Researcher: The target is a DUF3224 domain-containing protein from Actinomycetes.

Target sequence: MKATGTIEVKSWDEKTWDGRSYKEVEGRKLTEAHVQFGYAGDVSGVGSCRYLMYYGDDVAWTTAIEEITTDEGTLVLRHVGAYRSSVEAVIEIVDGTGKYLNARGAVTVNWAEDGSGTYTLEYEV

Starting nanobody sequence: QLQLVESGGGLVQAGGSMRLSCAASRNIVNVYMGWHRQAPGKQRELVAKIFLEKTDYADSVKGRFTISRDNTKNTVYLQMNSLKVEDTAVYYCAAFAPMRFDEYWGQGTQVTVSS

Predicted complex (target, then binder):
Amino acid sequence: MKATGTIEVKSWDEKTWDGRSYKEVEGRKLTEAHVQFGYAGDVSGVGSCRYLMYYGDDVAWTTAIEEITTDEGTLVLRHVGAYRSSVEAVIEIVDGTGKYLNARGAVTVNWAEDGSGTYTLEYEV
Amino acid sequence: QLQLVESGGGLVQAGGSMRLSCAASRNIVNVYMGWHRQAPGKQRELVAKIFLEKTDYADSVKGRFTISRDNTKNTVYLQMNSLKVEDTAVYYCAAFAPMRFDEYWGQGTQVTVSS
């Protein structure tokens, strides 16, 4: 099964583990981020995502769990990857409910410089 | 690359008002925009930020400063009212593209508040 559409960041709250804003701390750092995504198109809903982030010299490493809530059910995603000036993450569908009961699959997201995104879900139920 | 250019700074008397502008070289609809300031001998601090329709302010400027944007002009504004001598600083426009982890800064504009 394949679902496509648009995605956007609705909010981004990220701090170092001592509570400082990550934008105001230079150098290597470990942070936590709570991000809300808006999904439109074949999937219509809100993704709530919790990231653990490590910023190295020229790359950000991450792991995260995201739950997408829709009127037709939920999806649970696992993010593992590395980030630079472009988005490079492996996103796996690990669970679902309702329409997405027992869903397994992959998610691809492309993020443009203007902050807009497109997604593709490829999954089996 | 996204480029940011600040304008509108200068000299103003305490109690006065001033409006800063930040022109972006491309679309800013889905990008965090913010104003930071740095007074002599101080660390740079966040003043205001805007993402979509949500704004947030430092406690020291809340009720006096207003951040806004015009997406058709790719421009962000900082309206500064009831200015105090303590508001004297270089003001920087900043942008953050969340999922790209890109951060962009302007050159800054001086605001000087005289008593």

Modeller: All structures and binding outcomes here are predicted from modelled complexes, not measured.

Researcher: Does Y32M, in the binder's CDR1, make it stick better to the target?

Modeller: Yes, predicted binding improves, and this mutant becomes the current lead. The starting design cannot be placed reliably on the target, so there are no tyrosine contacts to compare. M32 makes no consistent contact with the target, which leaves the gain unexplained.

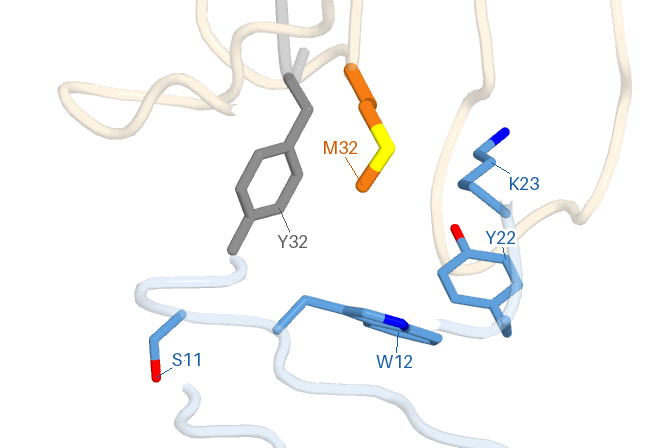
Y32M with target S11, W12, Y22 and K23; close-ups show the old side chain in gray, the new in orange and target residues in blue. Here and below, any dashes link polar atoms that lie close in one sampled model; the text follows the consensus of the predictions, so the two can differ.

Researcher: True or false: relative to the current lead, F96N/R100V in CDR3 favors binding.

Modeller: False; predicted binding is far worse, so both are dropped. In the lead, binder F96 grazes target Y22 and K23, while R100 hydrogen-bonds to the backbone of target W111 and lies along W111, A112 and E113. The mutant has no reliable pose. A valine side chain cannot make that hydrogen bond, but either mutation could be responsible.

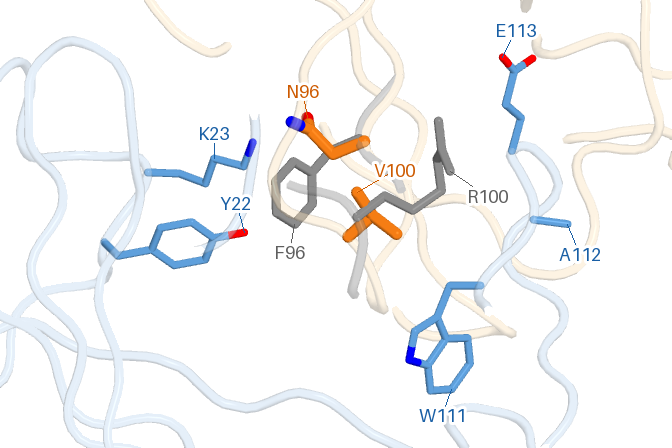
F96N/R100V laid onto the earlier pose, with target Y22, K23, W111, A112 and E113.

Researcher: After Y104F in CDR3, does the binder attach better?

Modeller: No, it is predicted to attach about as before, and Y104 stays. The tyrosine only brushes target E113, and phenylalanine has no lasting contact, so the hydroxyl seems to contribute little.

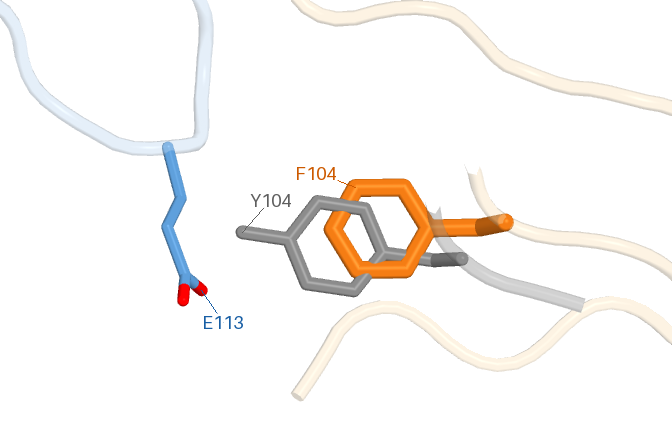
Y104F with target E113.

Researcher: True or false: A97N/M99W in CDR3 changes binding very little.

Modeller: False; modelled binding deteriorates, and the lead is unchanged. Binder A97 skims target E113, whereas N97 hydrogen-bonds to the backbone of target A112. Binder M99 sits against the target's aromatic W12, F37, Y51 and W111; tryptophan keeps these and adds V9 and Y83. However, binder F101 loses target Y55. The bulky indole may displace its neighbors, though its effect cannot be separated from that of A97N.

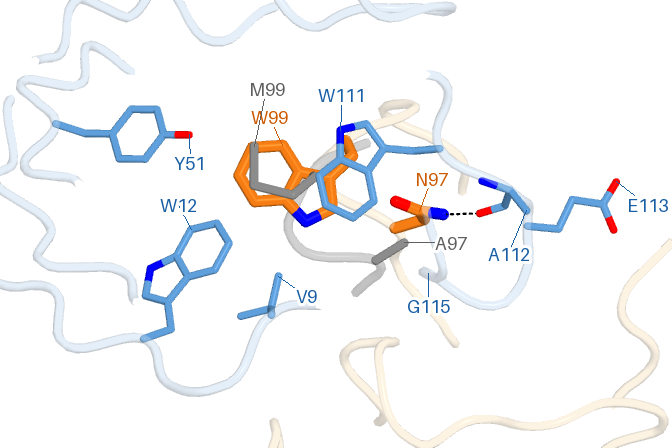
A97N/M99W with target V9, W12, Y51, W111, A112 and E113.

Researcher: Would F51R/P98L, in CDR2 and CDR3, be worth keeping?

Modeller: No, predicted binding declines sharply. In the lead, binder F51 rests on target V9 and W12, and P98 also meets that tryptophan. The mutant finds no dependable placement. Putting charged arginine against a nonpolar patch is a plausible cost, but this pair does not isolate it.

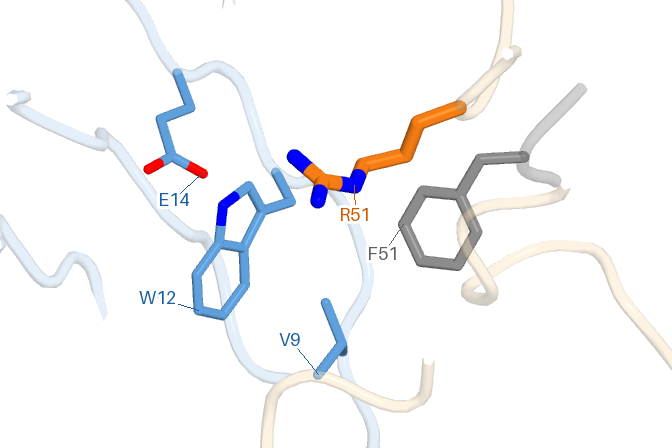
F51R with target V9, W12 and E14.

Researcher: Does D102Q in CDR3 make the binder stick better?

Modeller: No, computed binding stays roughly where it was, so D102 remains. Its faint contact with target R84 disappears with glutamine, while binder E103 gains a salt bridge to target K23. These changes may be minor, or may cancel.

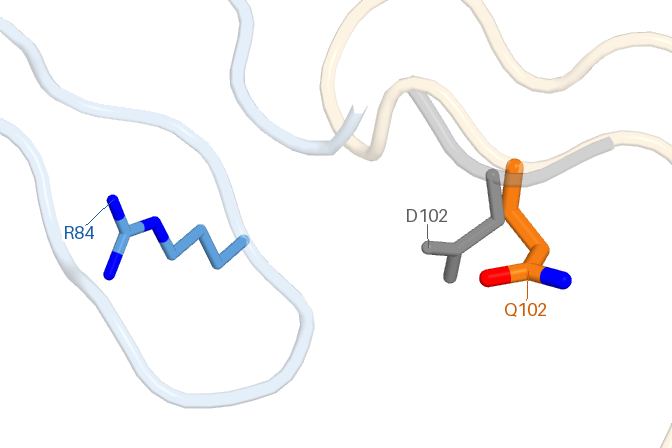
D102Q with target R84.

Researcher: True or false: F96Y favors binding over the current lead.

Modeller: False; predicted binding is essentially unaffected, and F96 stays. Phenylalanine lightly touches target Y22 and K23, and tyrosine settles more fully against K23. Either ring can lie along a lysine's hydrocarbon stem, and the added hydroxyl brings no evident advantage.

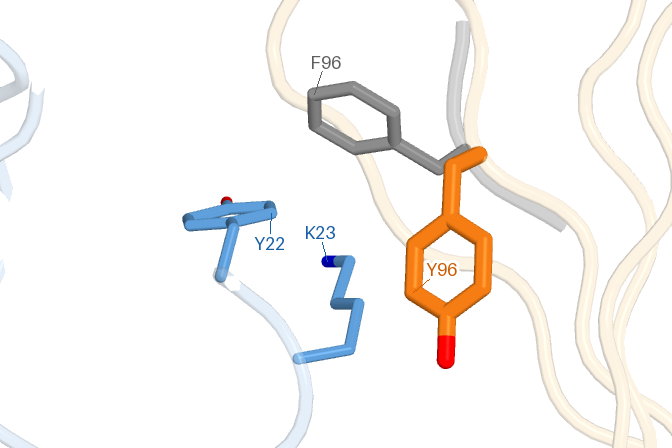
F96Y with target Y22 and K23.

Researcher: With P98V/F101L in CDR3, does the binder attach better than before?

Modeller: No, it is expected to attach less well, so neither is kept. Valine meets target W12 just as proline does. Binder F101 spans target W12, M53, Y55, A60, Y83 and R84, but leucine loses W12 and M53. A smaller side chain probably covers this broad, mostly hydrophobic surface less well, although P98V may contribute.

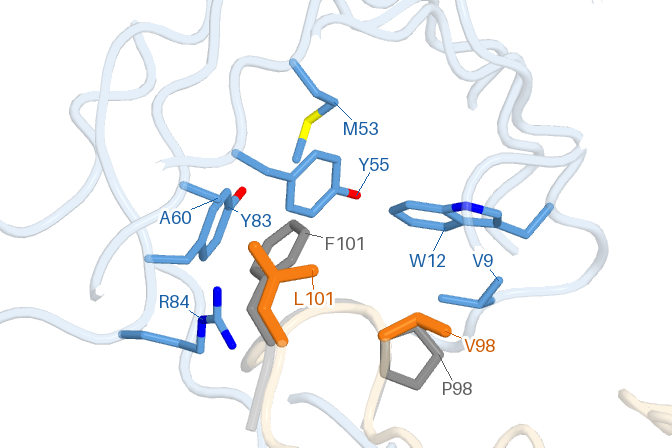
P98V/F101L with target W12, M53, Y55, A60, Y83 and R84.

Researcher: True or false: N27R in CDR1 changes binding very little.

Modeller: True, according to the prediction, and N27 is retained. Asparagine just reaches target D114, while arginine lies against it. Despite their opposite charges, no salt bridge appears between them. Binder E103 again pairs with target K23, without a clear benefit.

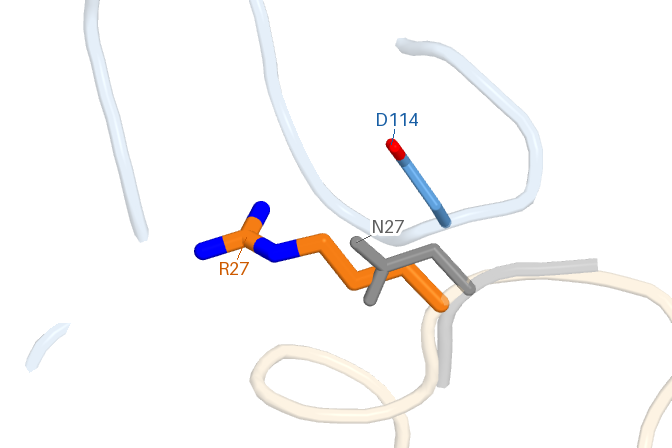
N27R with target D114.

Researcher: If F101G were adopted, would it be worth keeping?

Modeller: No, modelled binding falls steeply. Glycine removes the ring that covers target W12, M53, Y55, A60, Y83 and R84, and no trustworthy pose remains. This single mutation suggests that F101 is an anchor, though glycine may also loosen the loop.

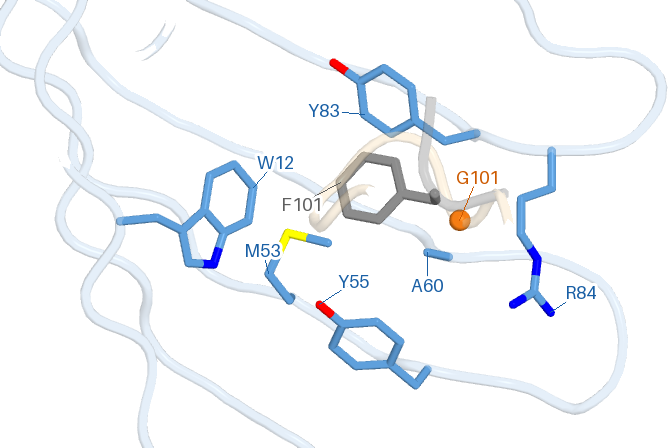
F101G laid onto the earlier pose, with target W12, M53, Y55, A60, Y83 and R84.

Researcher: Does A97V make the binder stick better?

Modeller: Yes, it improves predicted binding, making Y32M/A97V the current lead. Alanine grazes target E113, and valine extends that light touch to D114 and G115. Binder V31 loses its packing against target D114, and binder E103 gains the salt bridge to target K23. That bridge also appears in neutral mutants, so it is not a sufficient explanation. Branched valine might steady CDR3, but the contacts do not settle the cause.

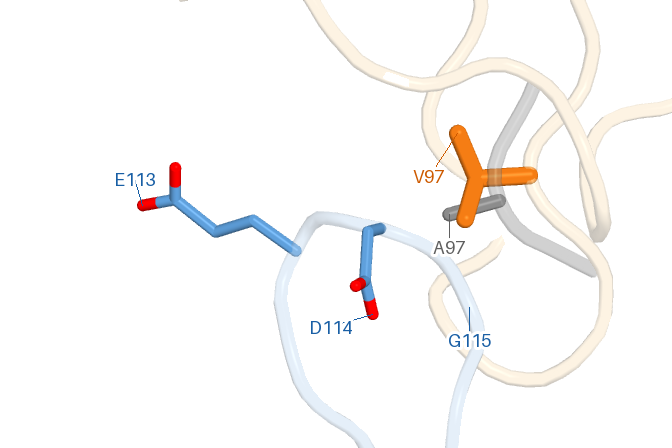
A97V with target E113, D114 and G115.

Researcher: True or false: relative to the current lead, R100I favors binding.

Modeller: False; it is predicted to disfavor binding strongly, so R100 stays. Isoleucine still meets target E113, but gives up arginine's packing on W111 and A112 and its hydrogen bond to the W111 backbone. The site appears to need a long side chain ending in a hydrogen-bond donor, which also fits the earlier mutant containing R100V.

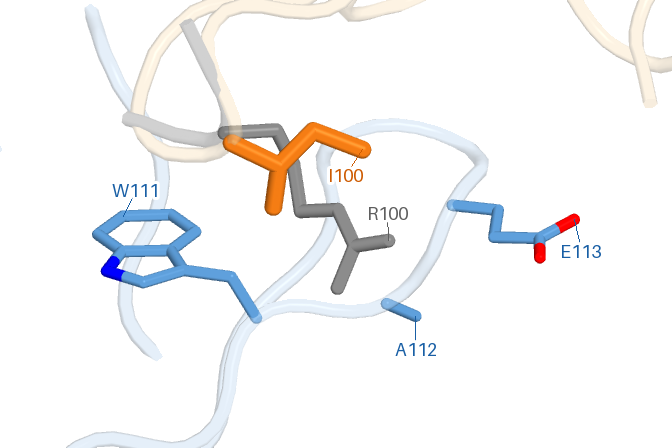
R100I with target W111, A112 and E113.

Researcher: After F96E/P98I, does the binder attach better?

Modeller: No, it attaches less well in the model, and the pair is set aside. In this lead, binder F96 lies against target W12 and K23, whereas glutamate holds no stable contact. Binder P98 meets target V9 and W12; isoleucine keeps only W12. Binder V97 packs more closely on target E113, but M99 loses target Y51 and F101 loses target W12. Reduced nonpolar packing is a likely cause, with each mutation's share unknown.

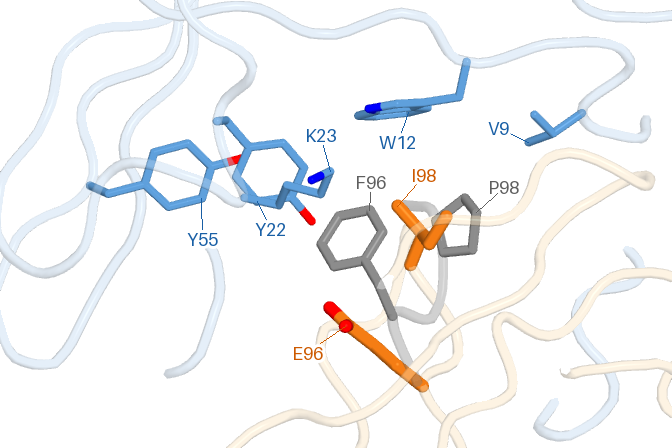
F96E/P98I with target V9, W12, Y22, K23 and Y55.

Researcher: True or false: compared with the current lead, M99F changes binding very little.

Modeller: False; computed binding deteriorates greatly, and M99 stays. Methionine contacts target W12, F37, Y51, Y83 and W111. Phenylalanine keeps them all and adds V9, yet binder F101 loses target W12. As in the mutant containing M99W, a ring here coincides with a lost F101 contact. Flexible methionine may fit among the target's aromatics without disturbing that anchor.

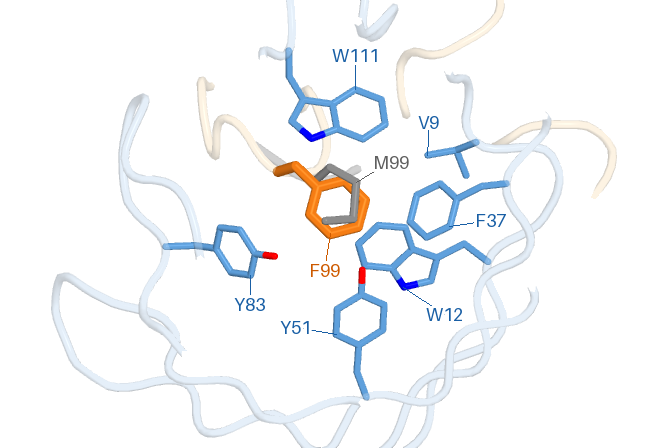
M99F with target V9, W12, F37, Y51, Y83 and W111.

Researcher: Would L52K/P98L, in CDR2 and CDR3, be worth keeping?

Modeller: Yes, predicted binding improves, and both join the current lead. Binder L52 leans on target K10, while K52 forms a salt bridge with target E8. At binder position 98, leucine keeps proline's contact with target W12 but not V9, and binder M99 loses target Y51. The new charge pair may outweigh those losses, though neither mutation is tested alone. Since P98L is tolerated here, F51R becomes the likelier cause of the earlier F51R/P98L decline.

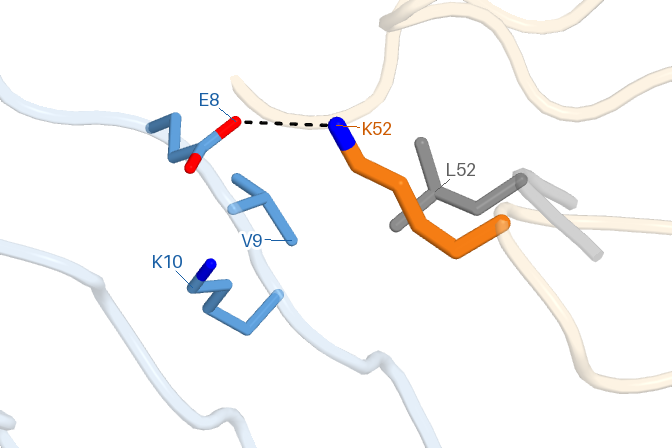
L52K with target E8, V9 and K10.

Researcher: Does V31F/F101V, in CDR1 and CDR3, make the binder stick better?

Modeller: No, it makes predicted binding worse, and neither is carried forward. Binder F31 rests against target D114, which V31 only skims, and binder R100 gains packing and a backbone hydrogen bond at target S85. But where F101 covers target M53, Y55, A60 and Y83, valine reaches only Y83 and R84. Losing the ring probably outweighs the gains, in line with the other F101 replacements, though V31F is not isolated.

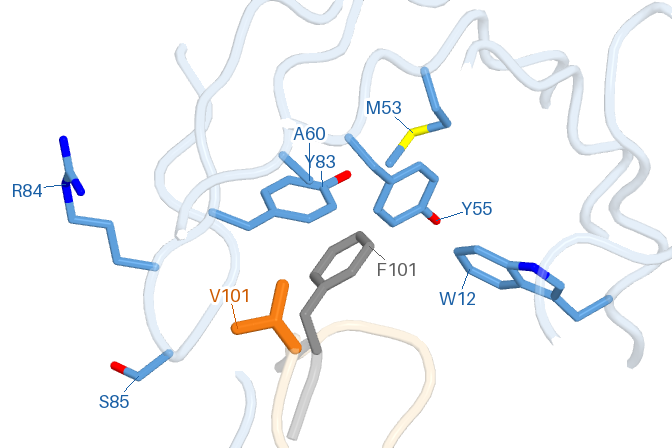
F101V with target M53, Y55, A60, Y83, R84 and S85.

Researcher: True or false: F51N favors binding over the current lead.

Modeller: False; expected binding is far weaker, so F51 stays. Its ring lies on V9 and S11 in a target strand. With asparagine the binder shifts, and N51 merely brushes target S85. Binder F96 also loses target K23, and F101 loses target Y55. Together with the mutant containing F51R, this suggests that a nonpolar ring here helps orient the whole binder.

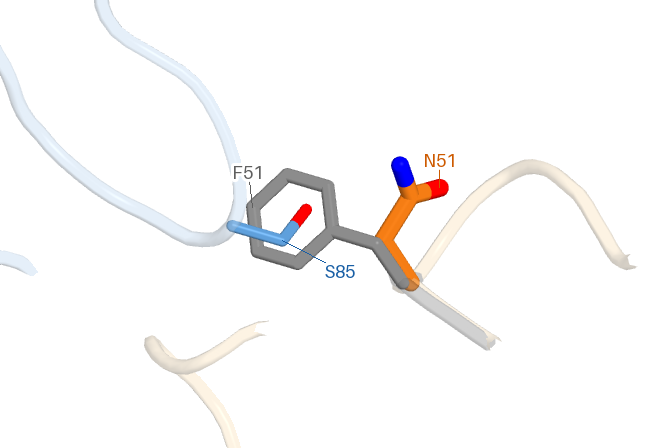
F51N with target S85, the old binder laid onto the new pose.

Researcher: After L98Y/M99F, does the binder attach better than before?

Modeller: No, it is predicted to attach far less well, and the lead stands. The binder changes position: L98 sits on target W12, but Y98 lies on the target's E113, D114 and G115. Binder M99 meets target W12, F37 and W111, while F99 trades F37 for Y83, and binder F101 loses target M53. M99F alone is already very costly in an earlier lead, so the tyrosine's part is uncertain.

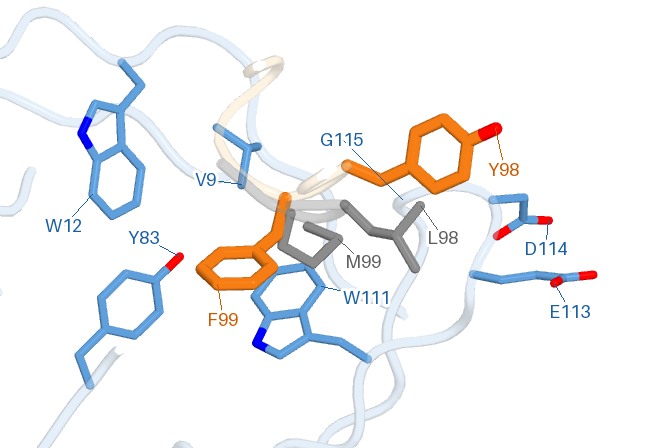
L98Y/M99F with target W12, Y83, W111, E113, D114 and G115, the old binder laid onto the new pose.

Researcher: Which design comes out best overall?

Modeller: The Y32M/L52K/A97V/P98L mutant. Its predicted binding is far better than that of the start, and its interface is modelled with moderate confidence.

Final sequence: QLQLVESGGGLVQAGGSMRLSCAASRNIVNVMMGWHRQAPGKQRELVAKIFKEKTDYADSVKGRFTISRDNTKNTVYLQMNSLKVEDTAVYYCAAFVLMRFDEYWGQGTQVTVSS

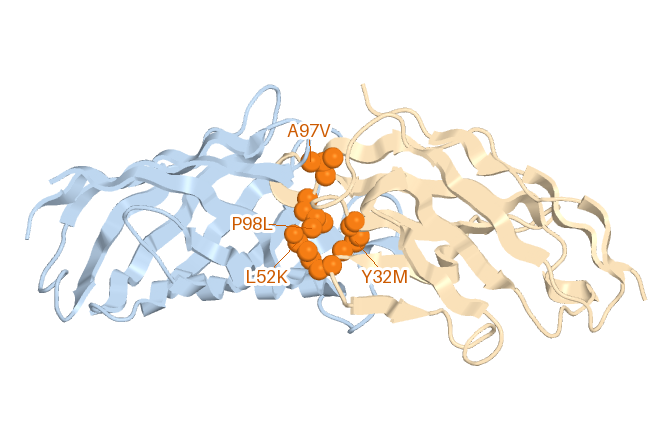
The final complex, with the target in pale blue, the binder in pale orange and the side chains that differ from the start as orange spheres.

Researcher: What does this target want from a binder?

Modeller: The predictions favor a largely hydrophobic interface centered on CDR3. Flexible M99 fits against target W12, F37 and W111, long R100 donates a hydrogen bond to the target's W111 backbone, and aromatic F101 covers target M53, Y55, A60 and Y83. In CDR2, F51 lays a ring on target V9 and S11. These positions have the firmest support, since a single replacement at each causes a large predicted loss.

Around them, the favored design has an aromatic residue at 96 against target K23, leucine at 98 on target W12, valine at 97 and methionine at 32, the last two for unclear reasons. Binder N30 rests on target G115. Complementary charges complete the interface, with binder K52, R26 and E103 pairing with target E8, E113 and K23 respectively, although no bridge is shown to help on its own.

The predictions argue against shrinking binder F101, putting a short hydrophobic residue at 100, making 51 polar or charged, or placing a ring at 99. Asparagine and glutamate at 96 also look unfavorable, on the weaker evidence of paired mutations. Extra contacts appear to be a poor trade when they disturb the packing of F101.